Student: One tryptophan stands out in this target site, at the end of a run of hydrophobic residues. What protein is it part of?

Tutor: A VTC domain-containing protein from Bacteroidota, possibly just one domain of it. Every structure and binding effect we discuss is computed, and none has been measured.

Student: The target sequence is: MKKDDLARRLYWMSGGASRAGRRPSTRASCVARSIILIVIAAWSRRRSMSMNTANRIDHILCGMRGIRLAELQSASLMRRKDNKYLFSFLSLDGILEAIGDHYRVLEIEGQRSQHYRTVYYDTASHDMYHRHHRGMANRYKVRFRRYLASDEIFLEVKHKDAKGITRKKRIPGTNNELGIRAREEAFLGEHTPFSPEAIGPVLENHFRRITLVRDGRDERLTLDYGLGFRSLIQDRELDFPGISVAEIKYQGHLASSPVHLALRSARITPGRFSKYCIGMAMLHPELKQNRFREKAMRVGKINTHYLTHQKN

The starting design, a minibinder of 63 residues, is: DSSYSFYDDGDSFFLFYYYREGNIEIWIFAFYEDGELTISIQIRLRDDDGESEMLYIVIIIEE

Predicted structure:
């Protein structure tokens, strides 16, 4: 089967307007009819993310020992190594259950899973996306992140300089529906080469985060799930209910870390993951993304596997 | 409105494809490897109040 013909067949099956412009060949038409029939038969009964898995996560979190935000801030980590893991949401409850005795979970206003909303800013030509995609140093990320439980918003700038050193700065932010305020403009002028007029909102994401601290160790763990993205350029939305991201910040080594061992036992290995870059690449297939190709495929495969193996 | 990205390394390929007409938004993720074609479809049905309903469809075809 010719792969270019498959792409055209999928386009026609989706009911697409003729922007790509071509009807499939006779052989491609047979495959397309089979796919269309399966889609029609399946369409009437599908739902989004599994509520049973989400309820189990909440149950496990309620049984864990808690930590308050003030206690977490006083346990600040000065210099940390950082491991990031991309894996299936289907594994999240098992990982939590395996590690529960060794970690305390952050609780804020009665909640142990925090809902976040982030708006990323970029130039009209997507300079920050493209510079990251090319793997270049001296690059920036600019975002407003809203912590929905407390309704706090922070404007954050992350700068990786020409020597590869990453610096993060933030200030309290405001509701960006009304645009960037004078304090925020001054902050951006001080910490970025971009004028406020040159950047605008391009991508929104949302996710839930579980924050955990290891007892007696300088180790912090975050577990993100319920990922979704909205392009603010062309109002496109795409959800990844099957994706989870873990991040371990630590000093020393992880040889005896319970979450490290649980992840290895589940055959989950560390890698790199940028929510901004993957969100932009996935919502804008037209952007150059050849260097994110393997990651985008893995994201799609993990999410698809989840959709076929949802717990009832 | 439509957009796509396609990758082909000879033994496998993947495609992700976006289509929107009015209140219907469709994402198609398709990949082929090891004689198996997998197609993952996300359909979002939006209403005038800004609410939406999601449908996820996965099709697996072995050859």
């Amino acid at each position: 089967m010719k792969k270019d013909d498959l792409a055209r067949r999928l386009y026609w099956m989706s009911g697409g307007a003729s922007r790509a412009g071509r009807r499939p060949s006779t052989r491609a038409s047979c495959v397309a009819r089979s796919i269309i029939l399966i889609v029609i038969a399946a369409w009437s009964r599908r739902r989004s993310m599994s509520m049973n898995t989400a309820n189990r996560i909440d149950h496990i979190l309620c049984g864990m020992r808690g930590i308050r935000l003030a206690e977490l801030q006083s346990a600040s980590l000065m210099r940390r190594k950082d491991n990031k893991y991309l894996f299936s949401f289907l594994s999240l409850d098992g990982i939590l259950e395996a590690i529960g005795d060794h970690y305390r979970v952050l609780e804020i206003e009665g909640q142990r899973s925090q809902h976040y909303r982030t708006v990323y800013y970029d130039t009209a030509s997507h300079d920050m996306y493209h510079r990251h995609h090319r793997g270049m140093a001296n690059r920036y990320k600019v975002r407003f992140r809203r912590y929905l439980a407390s309704d706090e918003i922070f404007l954050e700038v992350k700068h990786k300089d020409a020597k590869g050193i990453t610096r993060k700065k933030r200030i309290p932010g405001t509701n960006n529906e009304l645009g960037i305020r004078a304090r925020e403009e001054a902050f951006l002028g001080e910490h970025t080469p971009f004028s406020p007029e040159a950047i605008g909102p391009v991508l929104e994401n949302h996710f839930r985060r579980i924050t955990l601290v290891r007892d007696g160790r300088d180790e912090r763990l975050t577990l993100d799930y319920g990922l979704g993205f909205r392009s603010l350029i062309q109002d496109r939305e795409l959800d990844f209910p099957g994706i989870s991201v873990a991040e371990i910040k630590y000093q020393g080594h992880l040889a005896s870390s319970p979450v490290h061992l649980a992840l290895r036992s589940a055959r989950i290995t560390p890698g790199r993951f940028s929510k901004y870059c993957i969100g932009m690449a996935m919502l804008h297939p037209e952007l150059k993304q050849n260097r994110f190709r393997e990651k985008a495929m893995r994201v799609g495969k993990i999410n698809t596997h989840y959709l076929t193996h949802q717990k009832n | 409105d439509s957009s796509y990205s396609f990758y082909d390394d000879g033994d496998s390929f993947f495609l992700f494809y976006y289509y929107r007409e009015g209140n219907i938004e469709i994402w198609i993720f398709a990949f082929y490897e090891d004689g198996e074609l997998t197609i993952s479809i996300q359909i979002r049905l939006r209403d005038d109040d800004g609410e939406s309903e999601m449908l996820y469809i996965v099709i697996i075809i072995e050859e």

How do they fit together?

Tutor: The binder is modelled with five strands. Strand 5 lies along the target stretch containing V39 and that tryptophan, W43. Aromatic side chains from strands 2 and 3 meet target M282, P285 and M297, while binder arginines pair with target D235, E237 and D239. Each variant is compared with the parent sequence, meaning the best design so far.

Student: What happens with W27R, in binder strand 3?

Tutor: It ranks far worse. Binder W27 rests against target R236, L238, M282, L283 and P285 and hydrogen-bonds to the backbone of E237. With arginine, the binder cannot be placed reliably, so there are no new contacts to read. A positive charge probably sits badly among these mostly nonpolar residues, especially beside R236. The tryptophan stays.

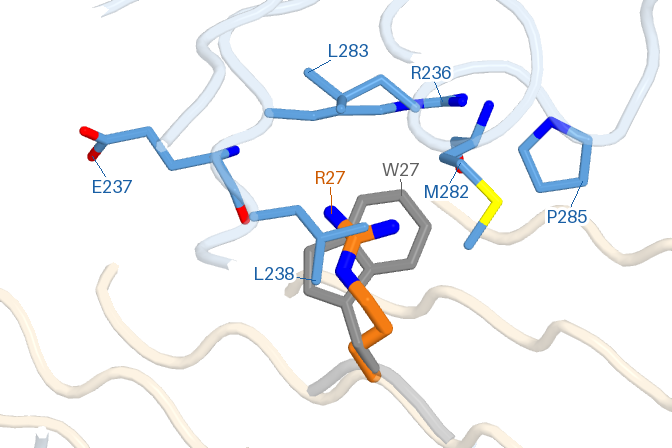
W27R overlaid on the earlier pose near target R236, L238, M282 and L283, with the old side chain gray, the new one orange and target residues blue. These views use one predicted model apiece and draw its polar contacts as dashes; only those that persist from model to model count as bonds in the text.

Student: What about D8R, F16N and Y56F together?

Tutor: The predicted effect is positive, and this becomes the parent sequence. In strand 1, D8 only grazes target K3, and R8 finds no consistent partner. In strand 2, F16 lies against target M282 and P285; N16 keeps P285 and hydrogen-bonds to the M282 backbone. In strand 5, Y56 touches target R47, S48 and L307, whereas F56 touches I40 and L307 and pairs its backbone with I40.

An amide suits an available backbone group, and a ring without a hydroxyl suits nonpolar neighbours, so either could help. But the pose shifts too, and no single swap can take the credit.

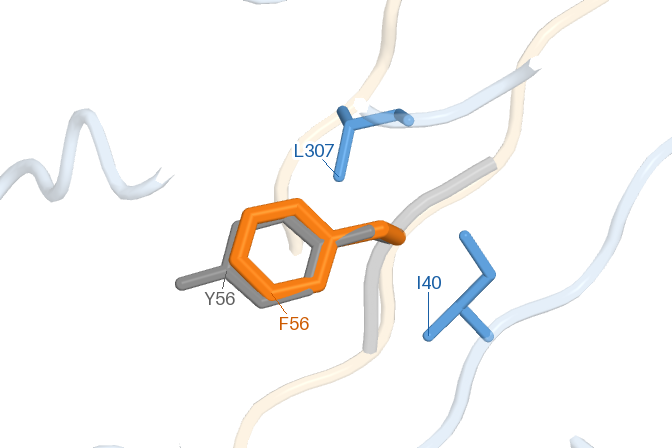
Y56F near target I40 and L307, with the old binder overlaid on the new pose.

Student: How does F14M fare in strand 2?

Tutor: It is predicted to be neutral. Methionine covers target A296 and M297 just as phenylalanine does, which suggests that this helical surface needs nonpolar bulk without requiring a ring. The parent sequence keeps F14.

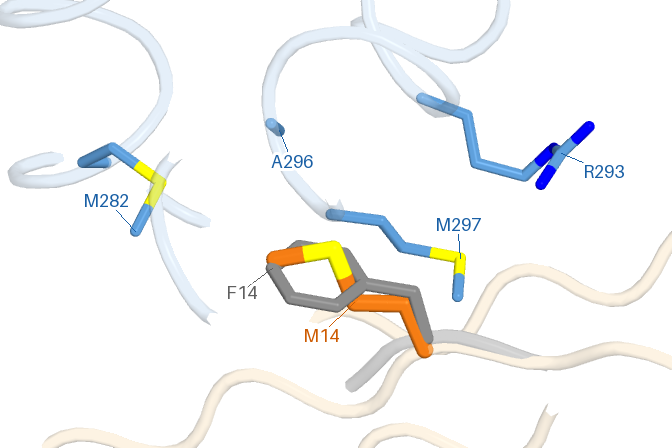
F14M beside target M282, R293, A296 and M297, with the old binder overlaid on the new pose.

Student: And the combination of D1M, S3A and I59F?

Tutor: It ranks about the same, so none of these swaps is kept. In strand 1, M1 gives up the salt bridge from D1 to target R236, and A3 still touches target E286 but lacks serine's hydrogen bond. In strand 5, I59 leans on target L37, while F59 merely brushes I36. These contacts look dispensable, though effects within the group could cancel.

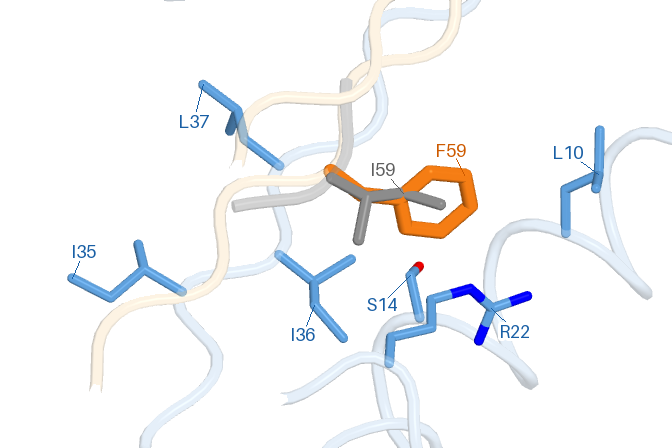
I59F with target I35, I36 and L37 among the surrounding residues.

Student: What does removing a side chain with S5G do?

Tutor: The ranking hardly moves. S5, in strand 1, sits against target P285, which glycine scarcely reaches. Meanwhile binder Y7 gains hydrogen bonds to target Q289 and the P285 backbone, perhaps offsetting that loss and some lost backbone pairing in strand 5. Serine remains.

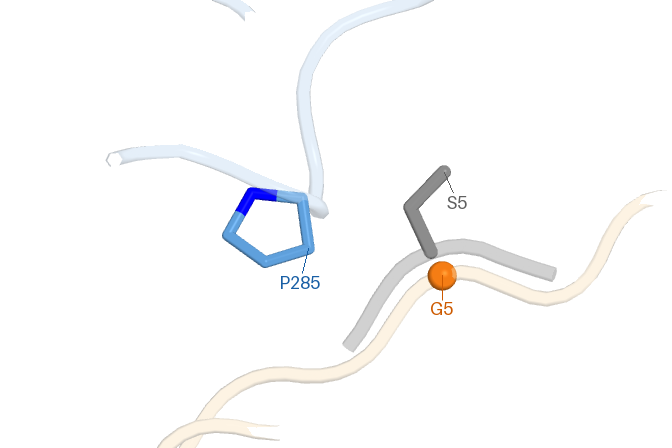
S5G next to target P285, with the old binder overlaid on the new pose.

Student: Q42N shortens an amide side chain in strand 4. What follows?

Tutor: Its predicted effect is neutral. Q42 hydrogen-bonds to the backbone of target D239; the shorter N42 loses that bond and only skims L238 and L307. Binder R44 also loses its salt bridge to D239, while S5 and Y7 gain hydrogen bonds with target Q289. Gains and losses may balance, and Q42 is retained.

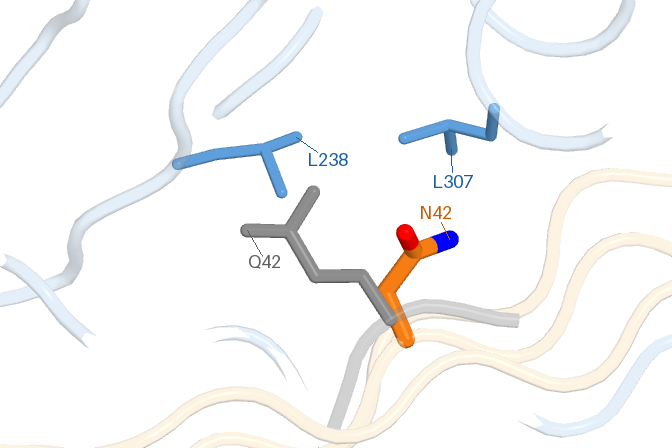
Q42N near target L238 and L307, with the old binder overlaid on the new pose.

Student: What about reversing a charge with E51K in strand 5?

Tutor: No real change in affinity is expected. E51 forms a salt bridge with target R45, and K51 has no lasting target contact. The lysine can presumably turn away into solvent, and the original ion pair seems to add little. The parent sequence stands.

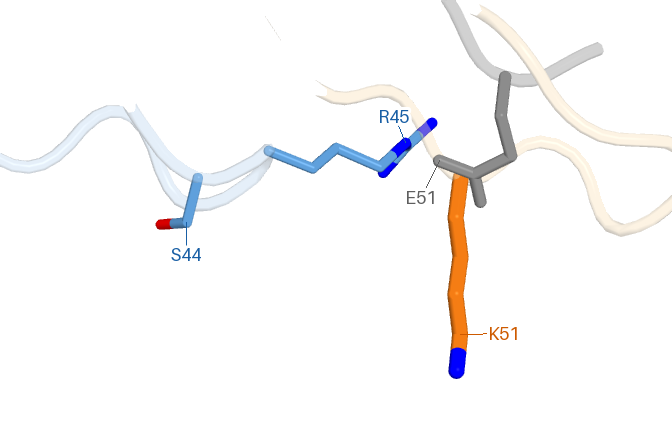
E51K beside target S44 and R45.

Student: And E62D, at the far end of that strand?

Tutor: It ranks level with the parent sequence and is not adopted. Aspartate loses glutamate's packing against target S34 but keeps the backbone hydrogen bond to it. That bond does not depend on side-chain length, which may explain the tolerance.

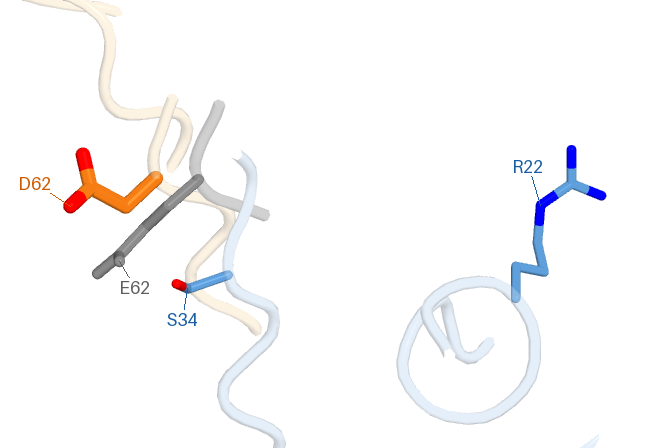
E62D near target R22 and S34.

Student: What does M54V do, also in strand 5?

Tutor: This swap is expected to enhance affinity, and it joins the parent sequence. M54 pairs its backbone with target A42. V54 pairs with W43 instead and also nestles against that tryptophan. Valine's branched side chain favors strand geometry, which plausibly helps the two strands fit here.

The change spreads further: binder F56 and V58 lose backbone bonds to target I40 and I38, while binder F6, F13 and L15 pick up target M13. The benefit may therefore not be entirely local.

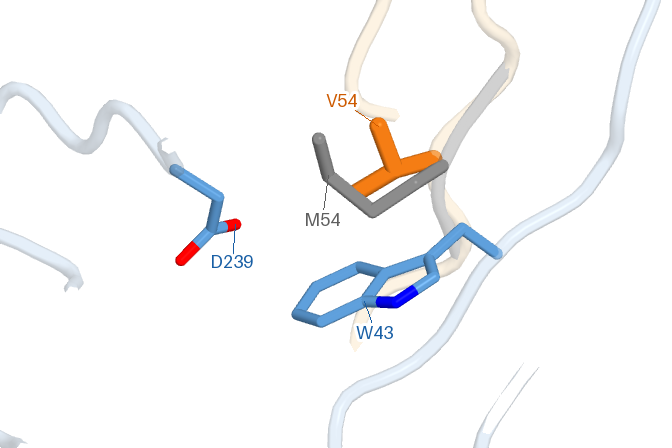
M54V near target W43 and D239, with the old binder overlaid on the new pose.

Student: How about S3D in strand 1?

Tutor: It is predicted to be neutral, so S3 stays. Serine hydrogen-bonds to target E286. Aspartate gains a salt bridge to target R236 and touches P285, but it also brings its negative charge close to E286. Attraction and repulsion may cancel. Together with the earlier alanine variant, this suggests a forgiving position.

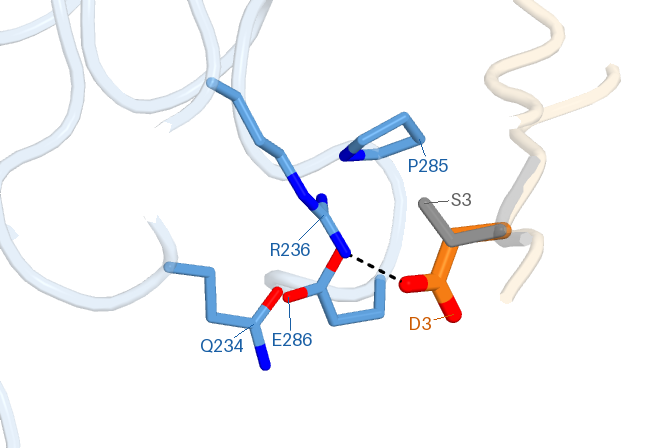
S3D among target Q234, R236, P285 and E286.

Student: What if F14Y adds a hydroxyl to that ring in strand 2?

Tutor: The variant ranks neither better nor worse, and F14 remains. Tyrosine lies on the same target residues, A296 and M297, with no new hydrogen bond evident. As with methionine, covering that surface seems to be enough.

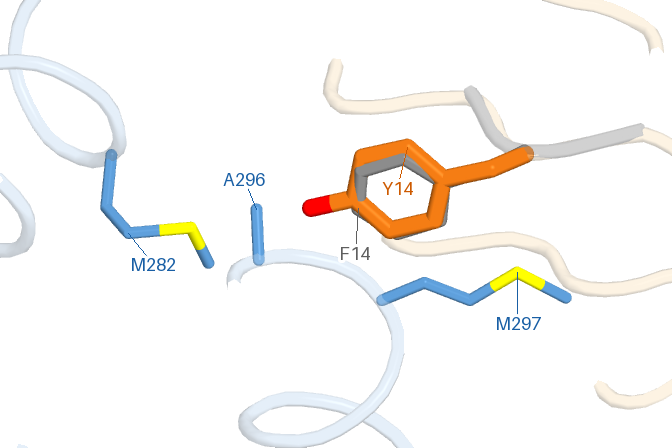
F14Y beside target M282, A296 and M297.

Student: What is the result of W27F?

Tutor: It is predicted to be beneficial and is carried forward. F27 keeps target R236, L238 and L283, but gives up tryptophan's contacts with M282 and P285 and its hydrogen bond to the E237 backbone. Elsewhere, binder S5 and Y7 gain contacts around target Q289 and N290, while binder D1 and R20 lose salt bridges.

The local contacts alone do not explain the gain. Perhaps the smaller ring lets the sheet settle more comfortably. Both aromatic residues fare far better than arginine, suggesting that a nonpolar ring matters more here than the hydrogen bond.

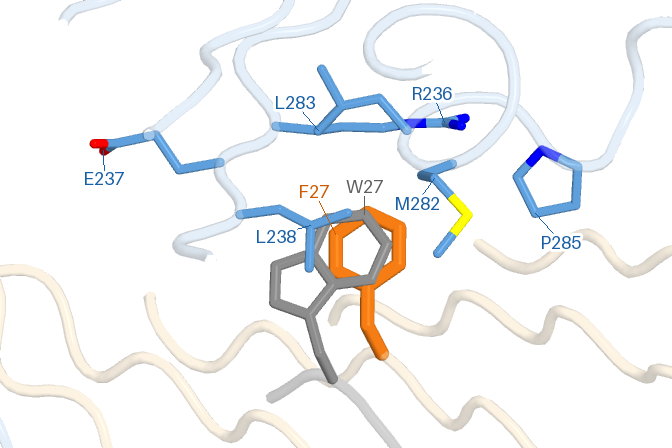
W27F among target R236, E237, L238, M282, L283 and P285.

Student: And N16V, I57D and V58I together?

Tutor: The predicted effect is strongly negative, and the variant is dropped. N16 hydrogen-bonds to the backbones of target A281 and M282, which valine's side chain cannot do; V16 hardly meets M282 or P285. I57 rests on target I40, whereas D57 just grazes R46. V58 pairs its backbone with target V39 and fits against T304, L307 and T308, but I58 keeps only a faint contact with V39.

The pose shifts as well. Lost hydrogen bonds, a charge on a hydrophobic strand and extra bulk against the helix are all plausible causes, and this variant cannot separate them.

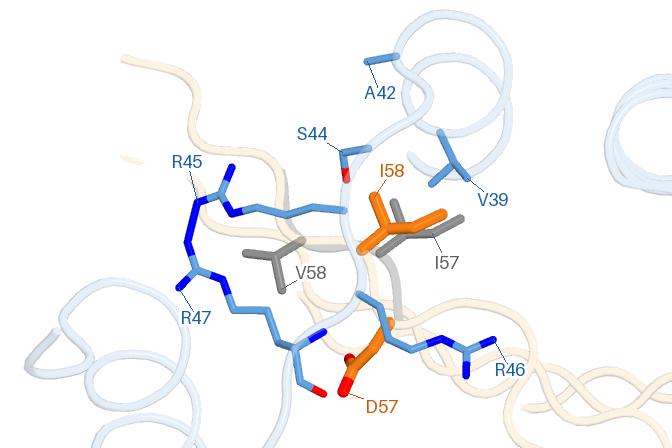
V58I and I57D near target V39, A42 and R46, with the old binder overlaid on the new pose.

Student: What about removing a charge with E62N?

Tutor: The ranking is essentially unchanged, and E62 is kept. Asparagine loses glutamate's contact with target I36 but preserves the backbone bond to S34. All three residues tried here make that bond, so the backbone probably matters more than the charge.

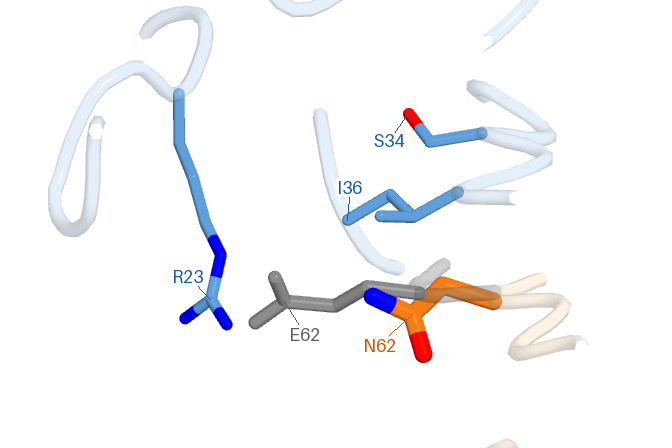
E62N near target R23, S34 and I36.

Student: Which design comes out best overall?

Tutor: The one carrying D8R, F16N, W27F, M54V and Y56F. It ranks far better than the start, and its interface is predicted with confidence.

Its sequence is: DSSYSFYRDGDSFFLNYYYREGNIEIFIFAFYEDGELTISIQIRLRDDDGESEVLFIVIIIEE

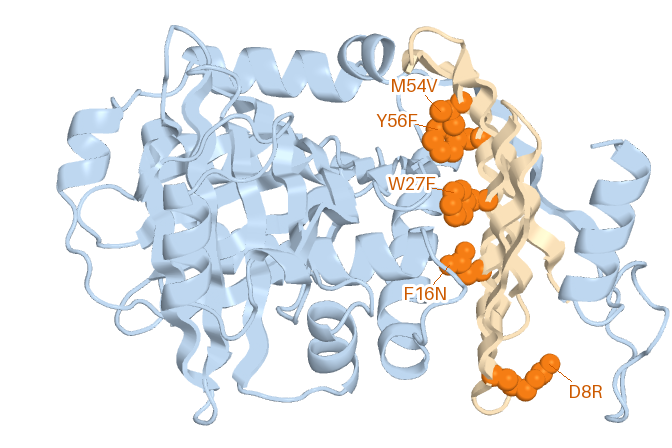
The final complex, with the target pale blue, the binder pale orange and side chains that differ from the start as orange spheres.

Student: So what does this target want from a binder?

Tutor: The predictions favor a strand that pairs with the target backbone from S34 to W43, through binder positions 54, 56, 58, 60 and 62. They favor nonpolar side chains along it: valine at 54 against target W43 and, with less direct evidence, phenylalanine at 56, isoleucine at 57 and valine at 58.

On the neighbouring surface, they favor phenylalanine at binder position 27, facing target L238 and L283, and a bulky, largely nonpolar residue at 14, over A296 and M297. Asparagine at 16 offers hydrogen bonds to the target backbone, although its contribution is never isolated. Binder R44 and R46 complement target D235, E237 and D239, but neither is varied.

Binder positions 3, 5, 42, 51 and 62 tolerate the swaps tried, and single salt bridges at the edge appear to matter little. The changes to avoid, by these predictions, are arginine at 27 and the combination of valine at 16, aspartate at 57 and isoleucine at 58.